Engineer: We need a nanobody, a small single-domain antibody, against the alpha chain of ribonucleoside-diphosphate reductase from Bradyrhizobium, an enzyme that makes DNA building blocks. The sequence here may be just one domain of it.

Target: MTRQRLPNKRLSIAFSFECEGFRYRATASRFADGRLAEIFLDTDKLDTPLQQNAETAAVLVSLLLQHGVDVGTIRHSIRGPIAIAIDLAEAP

Starting nanobody: QVQLAETGGGLVQPGGARTLSCAASESIARLPLMGWYRQAPGKPRELVAEITSRGLTFYGDSLKGRFTISRDNAANTVNLQMNNLAPEDTALYYCNAYRAEDYNYKQYWGQGTQVTVSS

Predicted structure:
């Protein structure tokens, strides 16, 4: 399966949320057909393991999405703030 | 701002069943993510179950199959049906919810309800 790259004109939303006492910021971008394509996840604690874990999780999820893995499959395999970010990004 | 009230806790014998309810002070239809967490003495708080406003459910690794989360829009509650309870399920069970506030989702917690499974 070939990696599907983001369109030249990005369709993205940004939001923040609190999880386990820490504040996260997420940016979710979609393909033209509306499927989730990429997610960024950051904290306001840039030099911490929490920030590194958030960044790594977001990169791995984004790569899976861009290689065509269904977001539902991904969601059921993961926990933590990245899972919350996906749930909130996918909420109506 | 959102108040969450848990009910249904108490003492139960091993193998028993119990339903916890979480009532919200505003419509649960507008709370995109609600769930149940638990914390046993000396242990970290852990996810039990989550349910989205669309009805999609997620469970903690070892709890799926014995526990079922559901939304009751008529009663405005999120419920946790717990079956085949064991002493290791003894914990303080908390309801939580996320609420949209502009571009920020704020997390709210209930006070918790104790479930004690006798040995």
């Amino acid at each position: 399966m070939t990696r599907q790259r983001l369109p030249n004109k990005r369709l993205s939303i940004a939001f923040s949320f609190e999880c386990e006492g820490f504040r996260y910021r997420a940016t979710a971008s979609r393909f033209a057909d509306g499927r989730l394509a990429e997610i960024f996840l950051d904290t306001d604690k840039l030099d911490t393991p929490l920030q590194q874990n958030a960044e790594t999780a977001a990169v791995l999820v984004s790569l899976l999405l861009q290689h065509g893995v269904d977001v539902g499959t991904i969601r059921h395999s993961i926990r933590g703030p990245i899972a919350i970010a996906i749930d909130l990004a996918e909420a109506p | 701002q959102v108040q969450l009230a848990e009910t249904g806790g108490g003492l139960v014998q091993p193998g028993g069943a119990r339903t916890l309810s979480c009532a919200a002070s505003e419509s649960i239809a507008r709370l995109p993510l609600m769930g149940w967490y638990r914390q046993a003495p000396g242990k970290p708080r852990e996810l039990v179950a989550e349910i989205t406003s669309r009805g999609l459910t997620f469970y903690g690794d070892s709890l799926k199959g014995r526990f079922t989360i559901s939304r009751d829009n008529a009663a405005n509650t999120v419920n946790l049906q717990m079956n085949n309870l064991a002493p290791e399920d003894t914990a303080l069970y908390y309801c939580n919810a996320y609420r949209a506030e502009d571009y920020n989702y704020k997390q709210y917690w209930g006070q918790g309800t104790q479930v004690t499974v006798s040995s």

Residues are numbered sequentially along each chain shown. How does the starting design sit?

Analyst: Structures and binding effects here are all computed predictions; nothing has been measured. In the model, the binder covers a target strand, A14 to C19, and helical residues from R75 to E90, plus nearby loops. From its first binding loop (CDR1), P32 packs against the target's L88 and A91, and L33 against I84 and D87. From CDR2, E50 forms a salt bridge with R75 although D87, also negative, is close; T52 touches D87, R54 touches P92, and F58 lies on R75 and H76. Framework residue D61 pairs with R79. In CDR3, Y98 sits on I84 and L88 and hydrogen-bonds to the backbone of E18. Y103 and Y105 make backbone-to-backbone hydrogen bonds with S16, Y105 also packs on F15 and L88, and N104 hydrogen-bonds to S16.

Engineer: The first step makes two replacements, Y59N and Y98W. Y59, in CDR2, has no steady target contact, while Y98 has the packing and hydrogen bond you describe. What happens?

Analyst: The predicted effect is strongly negative, so the starting design remains the current lead. The model no longer places the binder confidently. Tryptophan is aromatic but larger than tyrosine, and may not fit the same space; with Y59N alongside, the blame can't be assigned.

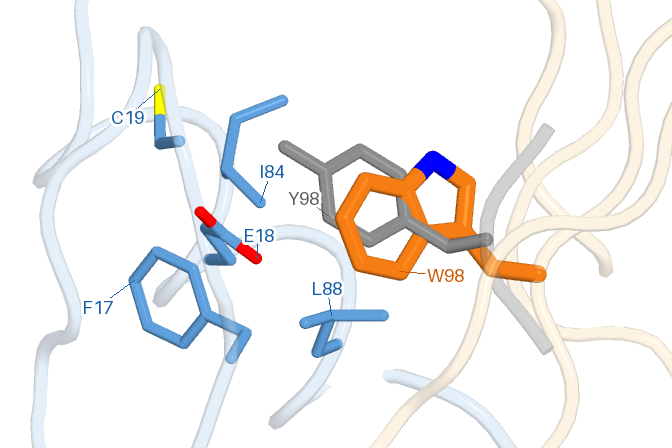
Close-up of Y98W, with the old side chain in gray, the new one in orange and target residues in blue, including E18, I84 and L88. The close-ups each come from a single predicted structure, whose polar contacts are dashed; the discussion ignores those that don't recur across predictions.

Engineer: Next, T57V and Y98N together. T57 only grazes the target's H76, and Y98 is the same anchor as before. Does asparagine serve there?

Analyst: The pair is predicted to bind far more weakly, and the lead stands. Again no reliable placement emerges. Asparagine is polar but small and lacks an aromatic ring, so it probably can't cover I84 and L88 as tyrosine does.

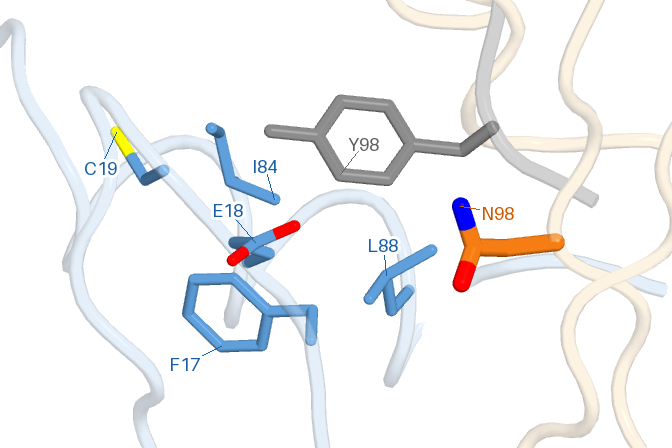
Close-up of Y98N, with target residues F17, E18, I84 and L88 among those drawn.

Engineer: Y98F comes alone. It keeps the ring and removes only the hydroxyl. Is the ring enough?

Analyst: No: the modelled interaction gets much weaker, and Y98 stays. F98 still packs on I84, but the contact with L88 and the hydrogen bond to E18's backbone are gone, and the binder's L33 loses I84 too. As this is a single replacement, the loss belongs to it, and the missing hydroxyl is the likely cause.

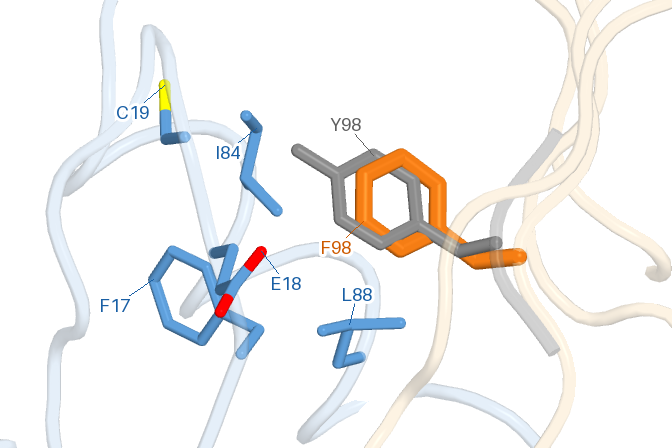
Close-up of Y98F beside target residues F17, E18, C19, I84 and L88.

Engineer: Now F58L with Y98A. F58 packs on the target's R75 and H76, and Y98 holds its usual place. How do the smaller side chains fare?

Analyst: Binding is predicted to be far weaker, so neither replacement is kept. The model finds no dependable arrangement. Alanine removes nearly all of tyrosine's side chain, which probably hurts, though F58L may contribute.

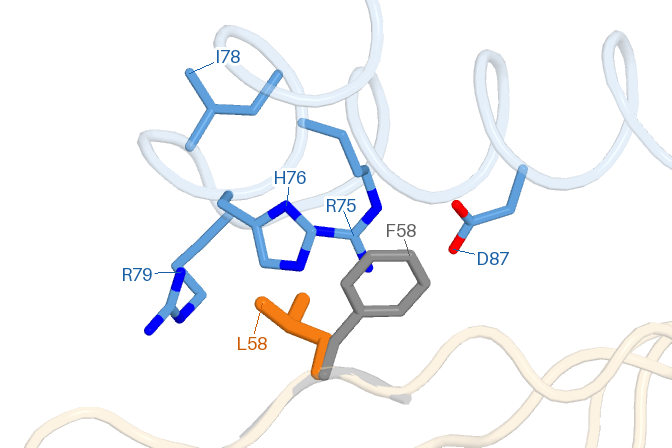
Close-up of F58L, laid onto the earlier design's pose, with target residues including R75, H76 and D87.

Engineer: This step turns to the charged part of CDR2, with E50H and T52H. E50 pairs with the target's R75 but has D87 nearby; T52 packs on D87. Could histidines suit that mixture?

Analyst: The predicted effect is negative, and large; the current lead is unchanged. The binder's position becomes uncertain. Histidine lacks glutamate's negative charge, so the attraction to R75 is probably lost, but the two replacements aren't separated.

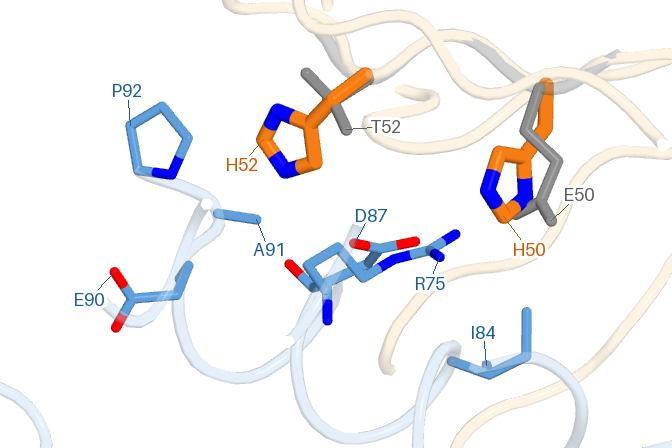
Close-up of E50H and T52H, laid onto the earlier design's pose, with target residues including R75 and D87.

Engineer: Three replacements follow: T57S, Y98G and Q107N. T57 and Q107 make only marginal contact, with H76 and E18 respectively, while Y98 is the anchor. What does the trio do?

Analyst: It is predicted to bind much more weakly, and the lead keeps its residues. The pose can't be trusted. Glycine has no side chain with which to replace tyrosine's packing or hydrogen bond, the likeliest problem, though not an isolated one.

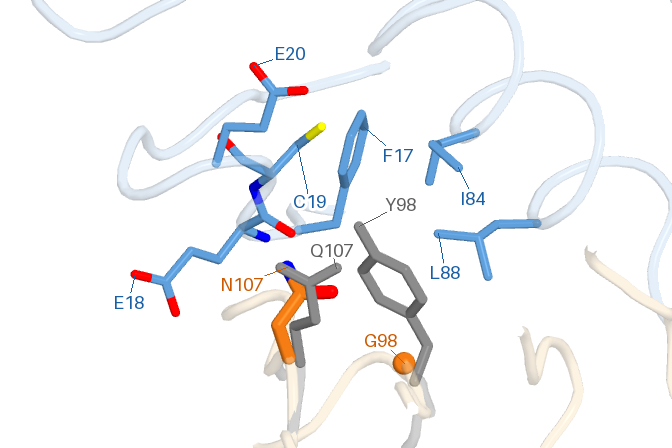
Close-up of Y98G and Q107N, laid onto the earlier design's pose, with target residues including F17, E18, I84 and L88.

Engineer: Consider L56N plus N104T. L56, in CDR2, has no steady contact; N104, in CDR3, hydrogen-bonds to the target's S16. Does threonine hold up?

Analyst: This pair is predicted to bind more tightly, and L56N/N104T becomes the current lead. The contacts don't explain why: N56 still has no steady partner, and T104 only lightly meets S16 and R23, without the earlier hydrogen bond.

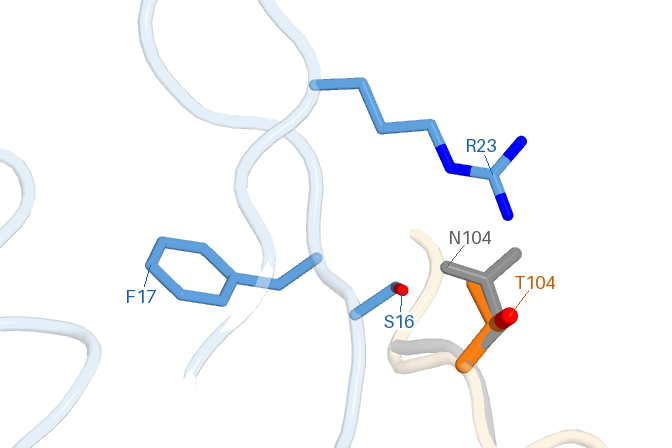
Close-up of N104T beside target residues S16, F17 and R23.

Engineer: From that lead, Y98R is tried alone. Y98 still packs on I84 and L88 and bonds to E18's backbone. Can a long, positive side chain take over?

Analyst: The modelled interaction gets much weaker, so Y98 is retained. The binder shifts to a different pose, where R98 forms a salt bridge with the target's D42 but lies near R25, another positive charge. One new charge pair apparently doesn't make up for the lost tyrosine contacts.

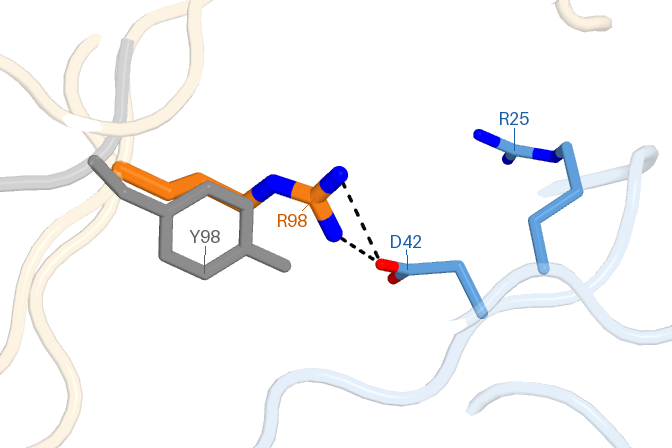
Close-up of Y98R, with the old binder laid onto the new pose and target residues R25 and D42 drawn.

Engineer: Y105L is the next single replacement. In the current lead, Y105 packs on the target's F15, F17 and L88, and its backbone bonds with that of S16. Would another greasy side chain do?

Analyst: It is predicted to bind far more weakly, and Y105 remains. The model loses confidence in the placement. Leucine is nonpolar but not aromatic, so it probably covers the phenylalanines less well.

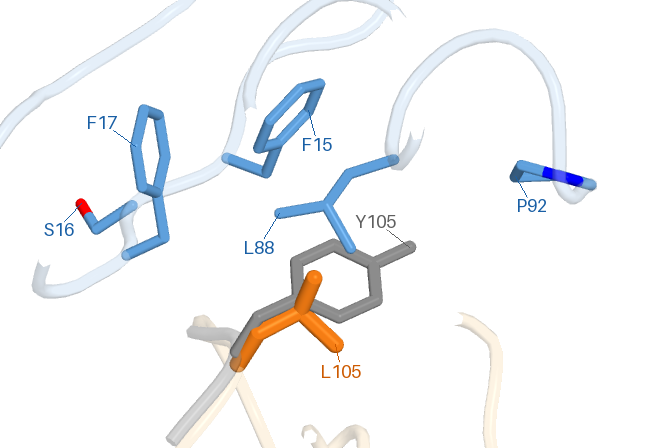
Close-up of Y105L, laid onto the earlier design's pose, with target residues including F15, S16, F17 and L88.

Engineer: At position 58, F58Y adds a hydroxyl to a ring that lies on R75 and H76. What does that change?

Analyst: The predicted effect is positive, and Y58 joins the current lead. It packs on the same two residues as before, so the listed contacts show no new interaction. The added polarity may suit this charged, polar surface better.

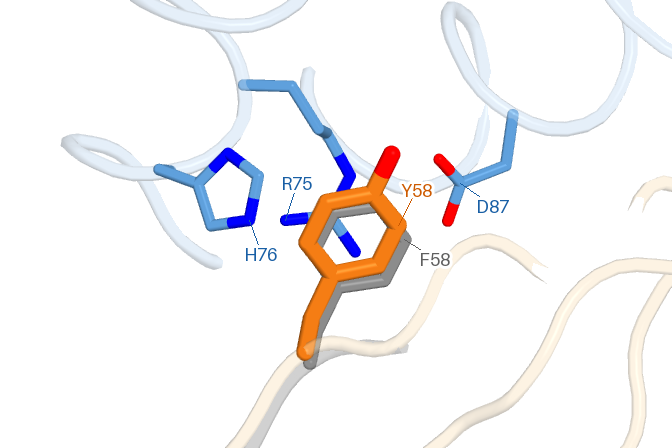
Close-up of F58Y beside target residues R75, H76 and D87.

Engineer: Three more at once: R54S, E101Y and Y103P. In the lead, R54 packs on P92 and now hydrogen-bonds to the backbone of E90; E101 has no steady contact; Y103 shares a backbone hydrogen bond with S16. What becomes of them?

Analyst: Together they are predicted to bind far more weakly, and none is adopted. No credible pose remains. Serine is too short to replace arginine's reach, and proline restricts the backbone, so either could be responsible.

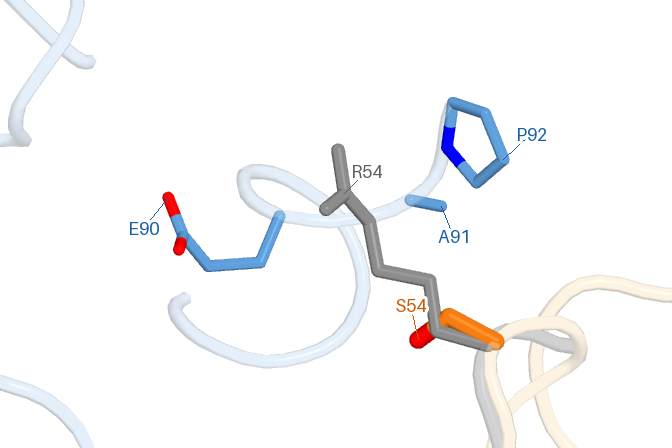
Close-up of R54S, laid onto the earlier design's pose, with target residues E90, A91 and P92.

Engineer: R30I, A100R and Y103S also arrive as a set. R30 and A100 have no steady target contact, and Y103 contributes its backbone bond to S16. Does trimming the tyrosine matter?

Analyst: The set is predicted to bind more tightly, and all three replacements enter the current lead. S103 keeps the backbone bond, which suggests that the tyrosine side chain isn't essential there. I30 and R100 gain no steady contact, so the source of the improvement is unclear.

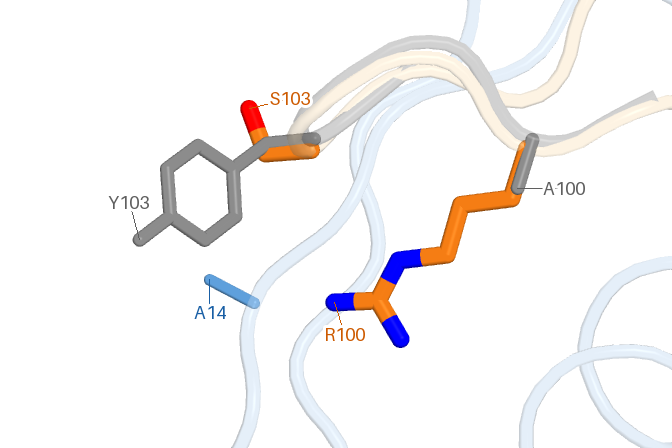
Close-up of Y103S and A100R beside the target's A14.

Engineer: R54N is now paired with Y105W. R54 bonds to E90's backbone and touches P92; Y105 packs on F15 and L88 and bonds through its backbone to S16. How does the larger ring behave?

Analyst: The modelled interaction gets weaker, though less drastically than in most failed steps; the lead is unchanged. W105 keeps its old contacts and adds A91. But N54 has no steady contact, P32 moves from L88 to A91, and T52 loses D87. The shorter side chain at 54 probably costs something, but the bulk at 105 may too.

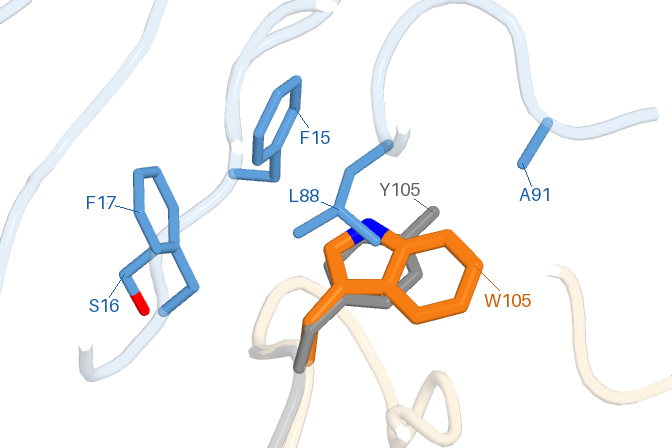
Close-up of Y105W, with target residues F15, S16, F17, L88 and A91.

Engineer: Another pair: Y59E and Y105S. In this lead, Y59's backbone hydrogen-bonds to the target's R79, and Y105 has its familiar contacts. Can serine manage at 105?

Analyst: Binding is predicted to be far weaker, and both tyrosines stay. S105 keeps its backbone bond and some packing on L88 but loses F15, and E59 has no steady contact. R100 gains a hydrogen bond to L88's backbone, evidently not enough. Losing the aromatic ring is a likely cost, although Y59E clouds the picture.

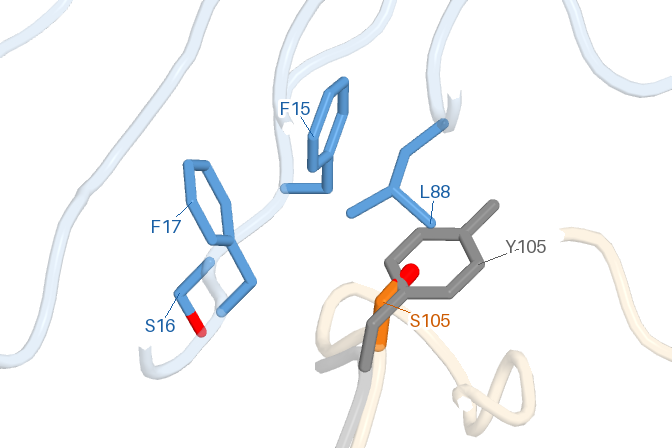
Close-up of Y105S beside target residues F15, S16, F17 and L88.

Engineer: The same two regions appear in R54Y with Y105F. R54 reaches E90's backbone and P92, while Y105 covers F15 and L88. Do these aromatic replacements change the balance?

Analyst: Hardly: predicted binding is about the same, so the lead is kept as it was. F105 preserves the packing and backbone bond. Y54 finds a different set of partners, bonding to D87's backbone and packing on E90 and A91. The hydroxyl at 105 may therefore matter little, unless Y54 is compensating.

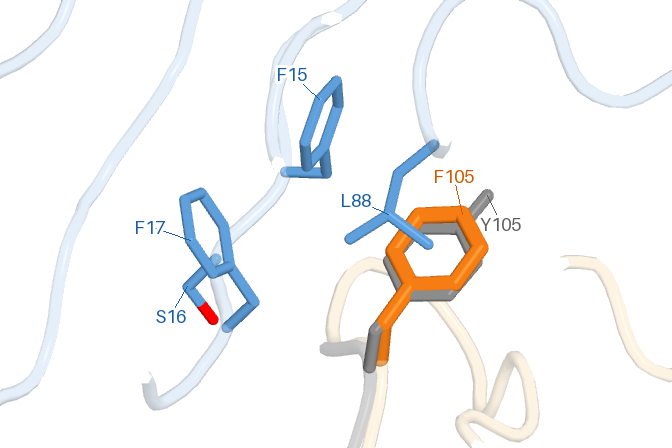
Close-up of Y105F, with target residues F15, S16, F17 and L88.

Engineer: P32R stands alone. P32, in CDR1, packs on the target's L88. What does arginine bring?

Analyst: A large negative effect, by prediction; P32 stays. R32 still packs on L88, so the contact list doesn't account for the drop. A charged side chain may simply be a poor match for that nonpolar surface.

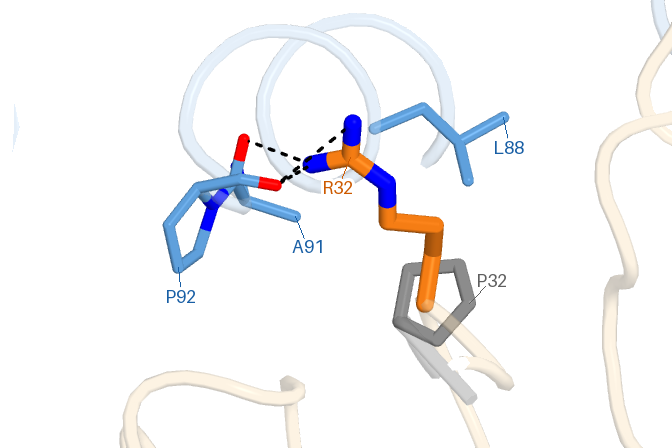
Close-up of P32R beside target residues L88, A91 and P92.

Engineer: Its neighbor gets L33F, also alone. L33 packs on I84 and D87. Is there room for a ring?

Analyst: Apparently not: it is predicted to bind much more weakly, and the lead retains L33. The model no longer settles on a confident pose. Phenylalanine is nonpolar too, so its greater bulk is the likelier difficulty.

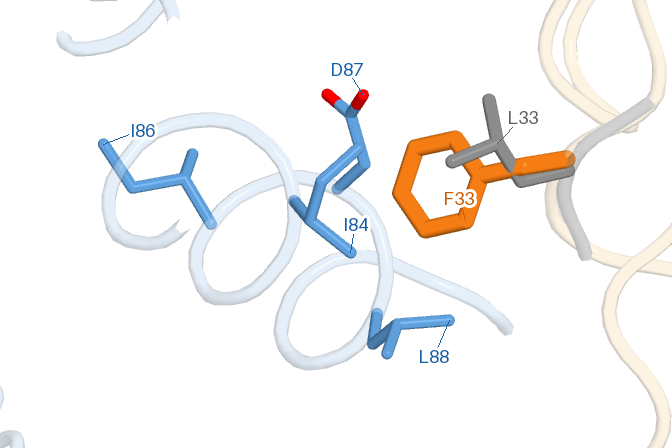
Close-up of L33F, laid onto the earlier design's pose, with target residues including I84, D87 and L88.

Engineer: The next step combines T52D, Y58F and S103I. T52 packs on D87, Y58 on R75 and H76, and S103 holds the backbone bond to S16. Which way does this go?

Analyst: Sharply toward weaker predicted binding, so all three are left out. Confidence in the pose disappears. Putting D52 near the target's D87 probably adds repulsion. F58 was present in earlier confident designs, so it seems unlikely to cause the collapse alone; I103 remains a possible contributor.

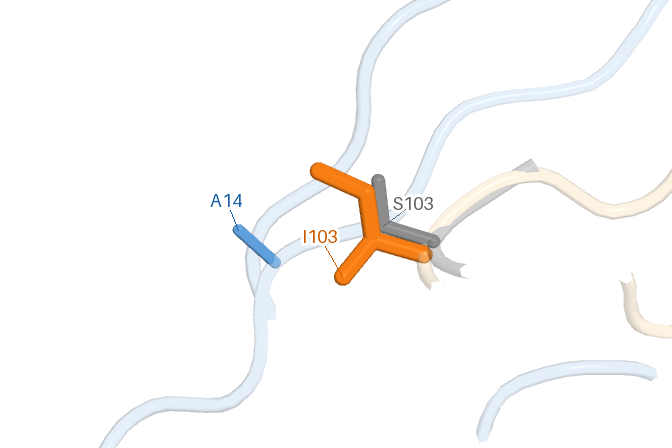
Close-up of S103I beside the target's A14.

Engineer: Then S103K with Q107L. S103 supplies the same backbone bond, and Q107 only grazes E18. What do lysine and leucine do?

Analyst: The modelled interaction gets stronger, and both replacements join the current lead. K103 preserves the backbone bond, L107 still only grazes E18, and Y98 now also packs on F17. That extra packing may help, but the pair can't be split.

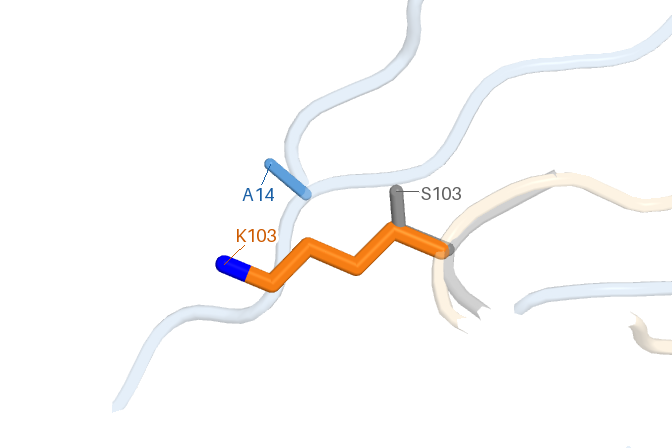
Close-up of S103K beside the target's A14.

Engineer: Where does that leave the design?

Analyst: This last lead is the best overall, predicted to bind far more tightly than the starting nanobody. It carries R30I, L56N, F58Y, A100R, Y103K, N104T and Q107L. In its confident model, T104 again hydrogen-bonds to S16.

Final nanobody: QVQLAETGGGLVQPGGARTLSCAASESIAILPLMGWYRQAPGKPRELVAEITSRGNTYYGDSLKGRFTISRDNAANTVNLQMNNLAPEDTALYYCNAYRREDKTYKLYWGQGTQVTVSS

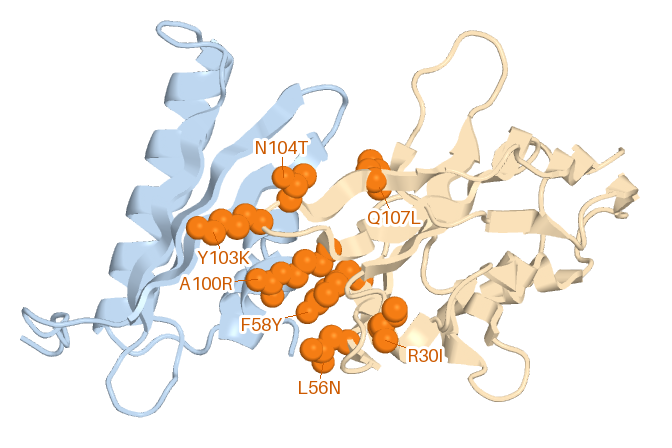
The whole final complex, with the target in pale blue, the binder in pale orange, and side chains that differ from the start as orange spheres.

Engineer: So what does this target want from a binder?

Analyst: The predictions favor tyrosine at 98 above all. It covers the target's I84 and L88 while bonding to E18's backbone, and every alternative tried there falls far behind. Phenylalanine and arginine do so as single replacements, so neither a bare ring nor a charge is enough.

Position 105 favors an aromatic side chain over F15 and L88. Leucine alone fails, and serine fails in a pair. Phenylalanine looks tolerable, also in a pair, while tryptophan's effect is entangled with R54N. At 33, leucine is favored over bulkier phenylalanine; at 32, compact proline over charged arginine.

Around the target's charges, keep E50 facing R75 and D61 facing R79. D61 is never varied, and E50 only alongside T52, so that advice rests partly on charge matching. At 52, the small, uncharged threonine is the safer choice beside D87. Tyrosine is favored over phenylalanine at 58, the clearest single gain. At 54, a side chain long enough to reach E90 or its neighbors seems useful: arginine does this, and tyrosine may.

At 103, the backbone bond to S16 matters more than a particular side chain, since tyrosine, serine and lysine all preserve it. Proline and isoleucine appear only in failed combinations, so they are best treated with caution. Threonine works at 104, though its own contribution is unproven.

In short, the predictions favor a snug nonpolar and aromatic center, opposite charges at its edge, and an intact backbone pairing with the strand. They warn against shrinking the central tyrosines, crowding L33, or placing a negative charge beside D87.